Researcher: A phenylalanine on a strand marks this site, with helices and acidic loops nearby. The target is DNA polymerase subunit beta from Cytophagales, possibly one domain of it.

Target sequence: MQTTYQPKALSGDQLQALSQEVKQALTELYGERLDRVILYGSYARGDFHAESDVDYLVLLRDEQVKAGKEVRMMAPSIGALALQYDVEVSVFPTSLSNYLSGHIPLYESIQQEGICA

Starting minibinder: MSALDRARAEYRGLIELLFLYNRGYYRVLKEKIEDGDPDPVVSDAEVRAVMAPSLRPLAPYYALFFNQ

Predicted structure:
């Protein structure tokens, strides 16, 4: 009767390890274009559950960021880590200037609650 | 009509597409590993196929996402 798959939230140690590996992978991919990686969402707030994604904002120093292009560029690295940790991982690339402009409520929340990786 | 309202809707649609792509990529990758592929390659076409059931309300933003 039991399935062999049961979704499970990451422990604090697993979250820390995943965040370090995401930052490392993106640093290798982007080099100096990468400003920082910020954990946000339920894992940053502490109200995650077994099926919660792990959410990262990815700040790039490019003057303009084409988010669809960058998500597709990141996908092989992020997908491999998501598989390794058995958790869905969502990445949201944007420019540092967009992030700092303050016109988007999401970025304001991340500035208050986000955890730098 | 508000140009601002249209811009906000476009931004939200793009965010949703980003989430769907990440999820789709993961699902395709996981399926290939489970099918025994030791070094799977995931294409945009495969991800788009998995996304397709969720894409109808996002159609206006689809080309923007994939043509970038």

Modeller: Every structure and binding change here is computed from modelled interfaces, not measured.

Researcher: The binder's K30, on helix 1, touches target L83 and forms a salt bridge with D86. Before I order K30→R, does it hurt binding?

Modeller: No, it is predicted to be essentially neutral. Arginine keeps both contacts and also reaches target Y5. The starting design remains our reference, the best so far.

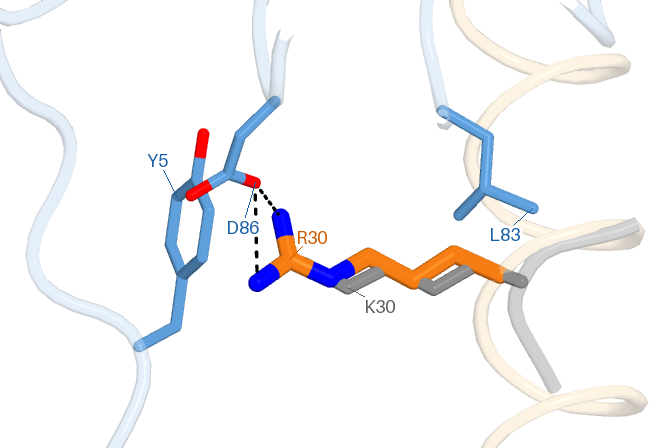
K30→R near target Y5, L83 and D86, with the old side chain gray, the new orange and target residues blue. Only one of the repeated predictions is pictured each time, with dashes for its possible hydrogen bonds; only those that persist from model to model count as bonds in the text.

Researcher: On helix 2, F66 rests against target R72. Should F66→S go into affinity maturation?

Modeller: It's optional, as predicted binding seems unaffected, and the reference stands. Serine has no lasting contact and binder F65 loses its backbone hydrogen bond to R72, so these interactions look dispensable.

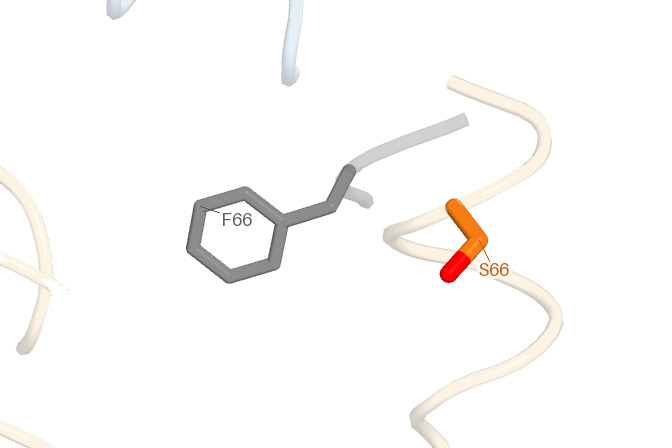
F66→S, with the old binder overlaid on the new pose and no target residue close enough to draw.

Researcher: Y21 lies against target V71 and R72. Is Y21→L expected to enhance or reduce affinity?

Modeller: It is expected to reduce it greatly. The binder cannot be placed reliably; perhaps leucine fails to cover the surface the ring spans.

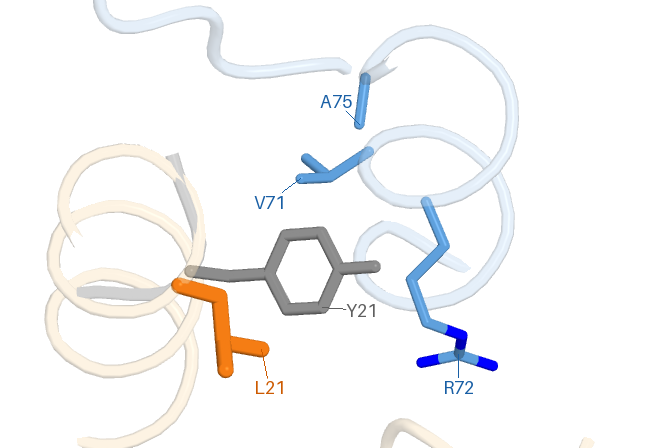
Y21→L overlaid on the earlier pose, near target V71, R72 and A75.

Researcher: I15 touches target F92, and D44 pairs with target R72. After I15→V/D44→I, is binding more or less avid?

Modeller: Less avid, the prediction suggests, with no trustworthy pose. Either the shorter side chain or the missing charge could be responsible.

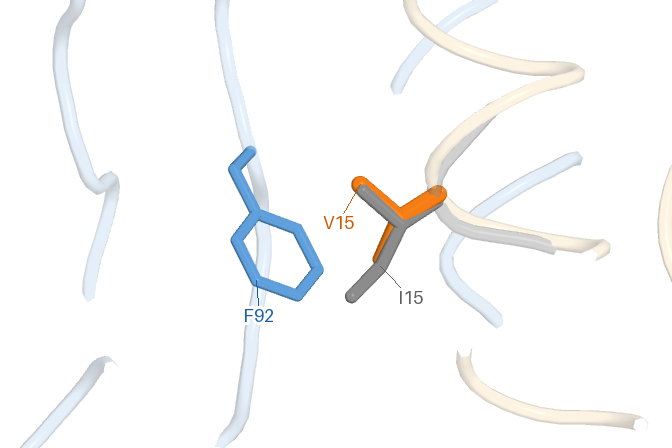
I15→V overlaid on the earlier pose, beside target F92.

Researcher: L29 covers target G79 and L83. Does L29→K hurt?

Modeller: Yes, predicted binding suffers. The pose is uncertain, but a charge probably suits this nonpolar stretch of helix poorly.

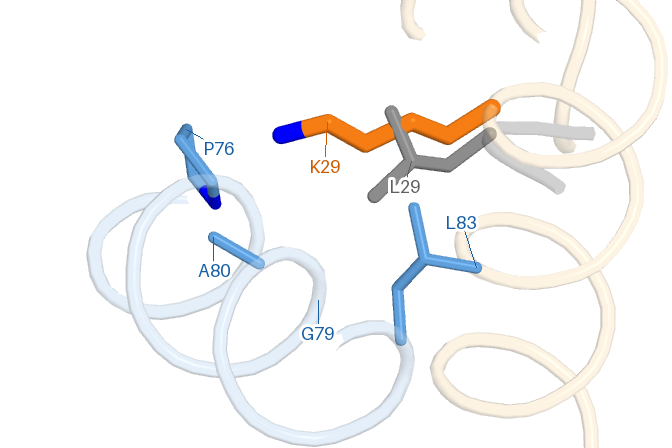
L29→K near target P76, G79, A80 and L83.

Researcher: Y11 contacts target I104, while F19 only grazes target S90. Should Y11→L/F19→R go forward?

Modeller: Yes, it seems to boost predicted binding greatly, and this design becomes the reference. L11 settles against target F92, and R19 forms salt bridges with target D53 and D55, although binder D44 loses its own with R72. Matching the acidic loop plausibly helps, but this design cannot separate the two substitutions.

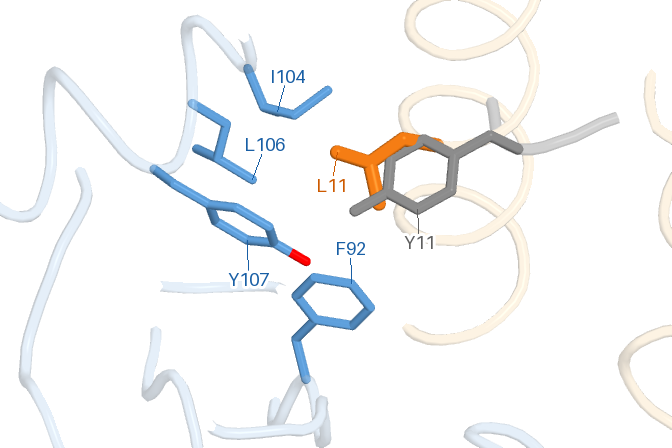
Y11→L among target F92, I104, L106 and Y107.

Researcher: K30 still meets target L83 and D86. In this background, is K30→R enhancing or reducing?

Modeller: It is expected to be neither, so lysine stays. Arginine makes the same contacts, suggesting either positive side chain serves.

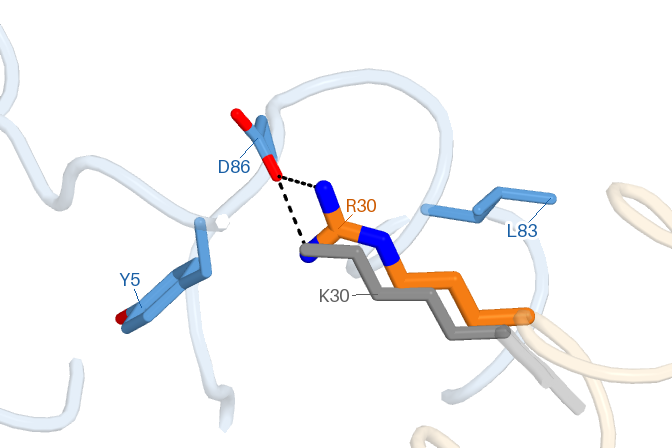
K30→R beside target Y5, L83 and D86.

Researcher: N22 touches target S90 and hydrogen-bonds to the backbone of V91. Does N22→Y bind more or less avidly?

Modeller: Apparently neither; modelled binding looks unchanged, and asparagine stays. Tyrosine preserves those contacts and adds target V71, A75 and I78. However, binder L18 loses target A67 and binder L29 loses target G79, which may cancel the gain.

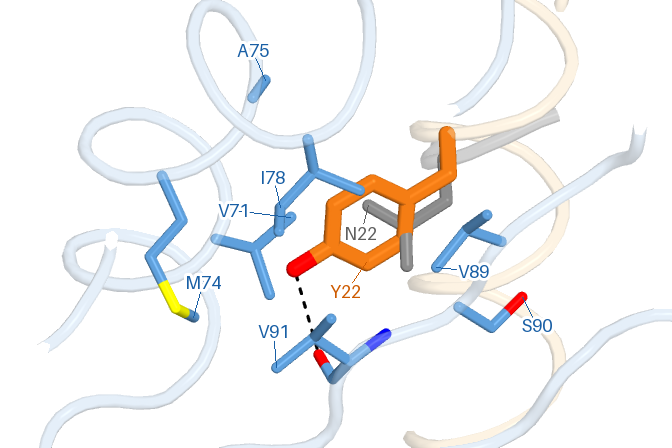
N22→Y among target V71, A75, I78, S90 and V91.

Researcher: Y26 lies across target A82, L83 and E88 and hydrogen-bonds to D86. Would Y26→K hurt binding?

Modeller: No, it is predicted to help, and it joins the reference. Lysine still touches A82 and L83 and forms a salt bridge with E88, while binder R23 loses its bridge there. A hydrocarbon stem with a charged tip seems to suit this boundary between nonpolar and acidic surface.

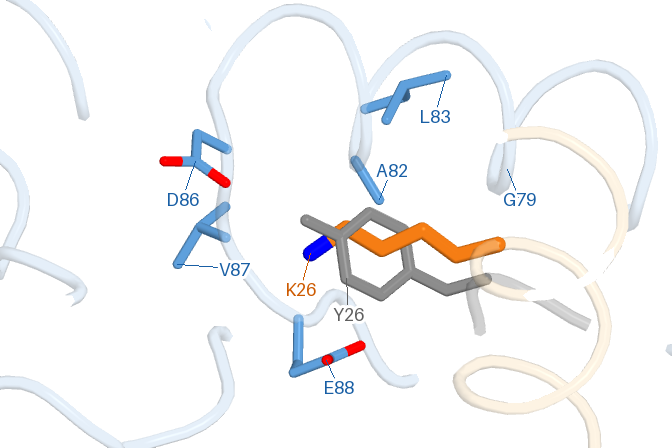
Y26→K near target A82, L83, D86 and E88.

Researcher: N22 meets target S90 and V91; the terminal Q68 touches target K66 and has a backbone hydrogen bond to R72. Should N22→Y/Q68→W go into maturation?

Modeller: No, it seems to undermine predicted binding. Y22 again spreads onto target V71 and I78, while binder L18 loses target A67 and V71. W68 keeps K66 but not the hydrogen bond. Together, the bulky rings may disturb the fit.

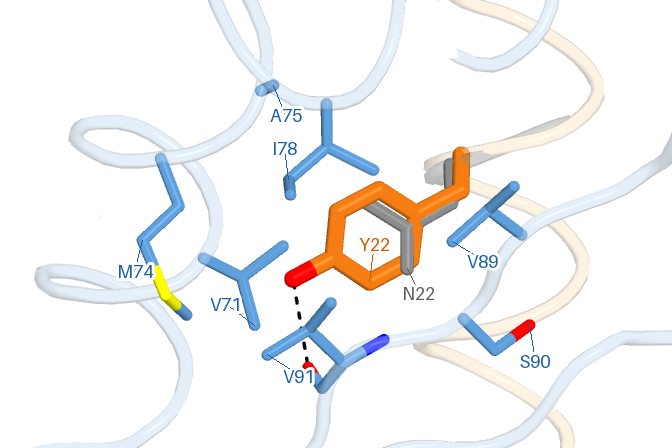
N22→Y beside target V71, I78, S90 and V91.

Researcher: Y21 now spans target V71, R72 and A75, and Y25 covers target A75 and P76. Is Y21→M/Y25→W enhancing or reducing?

Modeller: It is expected to be strongly reducing. M21 finds no stable partner, whereas W25 keeps its contacts and adds target G79. Given the earlier leucine result, losing the ring at 21 is the likelier cause.

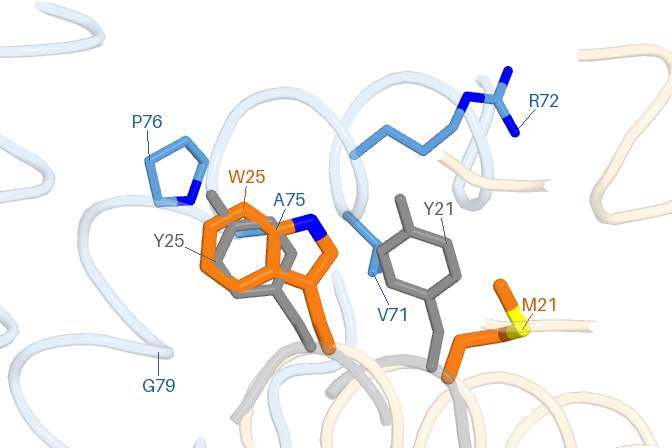
Y21→M/Y25→W along target V71, R72, A75, P76 and G79.

Researcher: With Y25 on target A75 and P76, and L29 on target L83, is Y25→A/L29→Y more or less avid?

Modeller: Less avid, as modelled. The binder shifts, putting A25 against target R72 and Y29 against P76, while its L11 and I15 leave target F92. A ring one turn along apparently cannot stand in for Y25, though neither substitution is isolated.

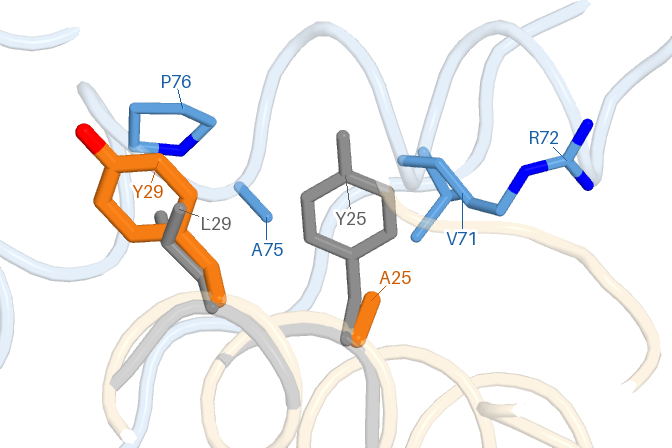
Y25→A/L29→Y near target V71, R72, A75 and P76, with the old binder overlaid on the new pose.

Researcher: Back to Q68, which meets target K66 and R72. Does Q68→W hurt on its own?

Modeller: No, the prediction is essentially neutral, and glutamine stays. Tryptophan leans on target K69 instead. The earlier loss may therefore reflect Y22 in this background, or the combination.

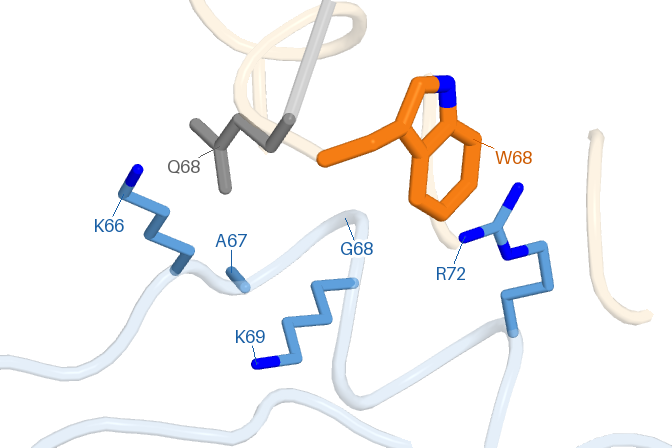
Q68→W near target K66, K69 and R72.

Researcher: R19 touches target S90 and pairs with D53, while L29 rests on target L83. Should R19→E/L29→I go forward?

Modeller: No, it seems to weaken computed binding. E19 brings negative charge close to target D53 and D55, and I29 trades L83 for target G79. Repulsion is a likely cause, though isoleucine may contribute.

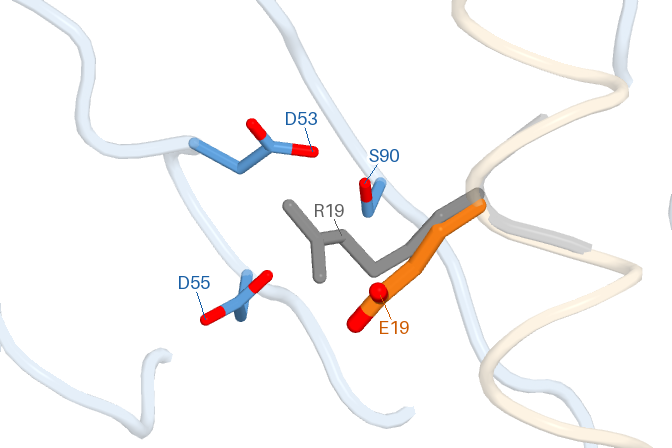
R19→E beside target D53, D55 and S90.

Researcher: Take the same arginine, on target D53 and S90. Is R19→H alone enhancing or reducing?

Modeller: It is expected to be reducing. Histidine hydrogen-bonds to S90 but loses D53. As it is shorter and mostly uncharged, this suggests arginine's reach and charge matter.

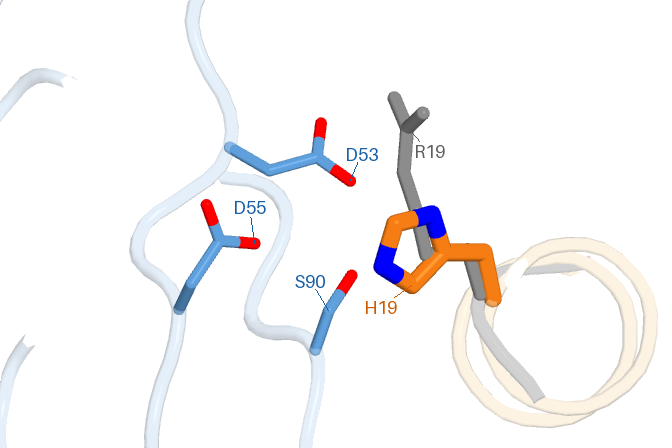
R19→H beside target D53, D55 and S90.

Researcher: K30 now touches only target L83, and binder E31 has no regular partner. After K30→R/E31→R, is binding more or less avid?

Modeller: Apparently neither in the prediction, so the reference holds. R30 bridges to target D86, while R31 stays unengaged. That bridge may be too exposed to water to add much.

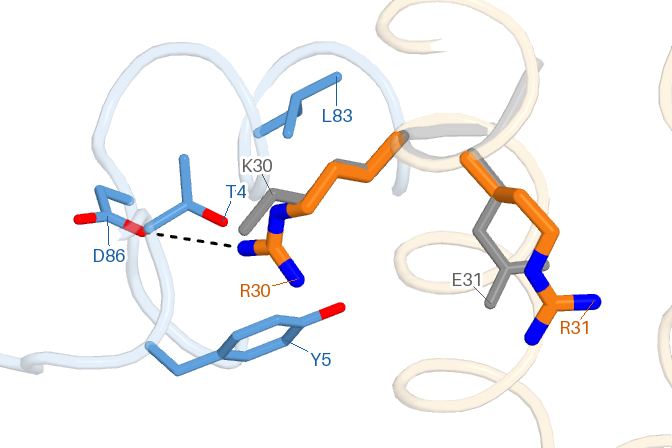
K30→R/E31→R near target T4, Y5, L83 and D86.

Researcher: L18 sits against target A67, V71 and F92. Before I order L18→A, does it hurt?

Modeller: No, it actually improves predicted binding and is kept. Alanine touches only V71, but binder R8, L11 and L14 gain target P105, Y107 and F92, respectively. Less bulk may let this end of the helix seat better.

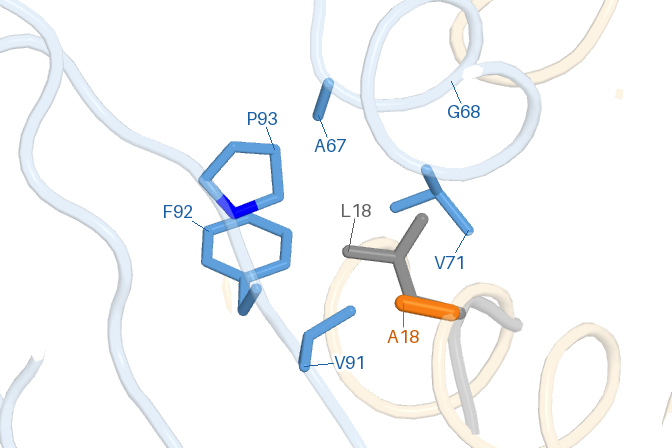
L18→A among target A67, V71 and F92.

Researcher: Which design is best overall?

Modeller: The one carrying Y11→L/L18→A/F19→R/Y26→K. It is predicted to bind far better than the start, with a confidently modelled interface.

Final sequence: MSALDRARAELRGLIELARLYNRGYKRVLKEKIEDGDPDPVVSDAEVRAVMAPSLRPLAPYYALFFNQ

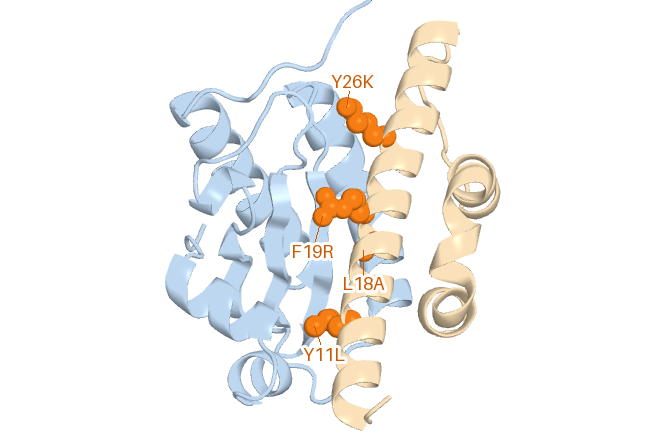
The final complex, target pale blue and binder pale orange, with side chains that differ from the start as orange spheres.

Researcher: What does this target want from a binder?

Modeller: The predictions favor an interface carried mainly by helix 1. Its nonpolar L11, L14 and I15 gather around target F92, with a small residue at 18. Aromatic Y21 and Y25, followed by L29, lie along the target helix from V71 to L83, and binder N22 hydrogen-bonds to the target's strand. Long, positive side chains at 19 and 26 face target D53 and E88.

They disfavor removing the ring at 21, putting histidine or probably an acid at 19, placing lysine at 29, or moving the ring from 25 to 29. Binder positions 30, 66 and 68 tolerate the single substitutions considered, with no predicted gain.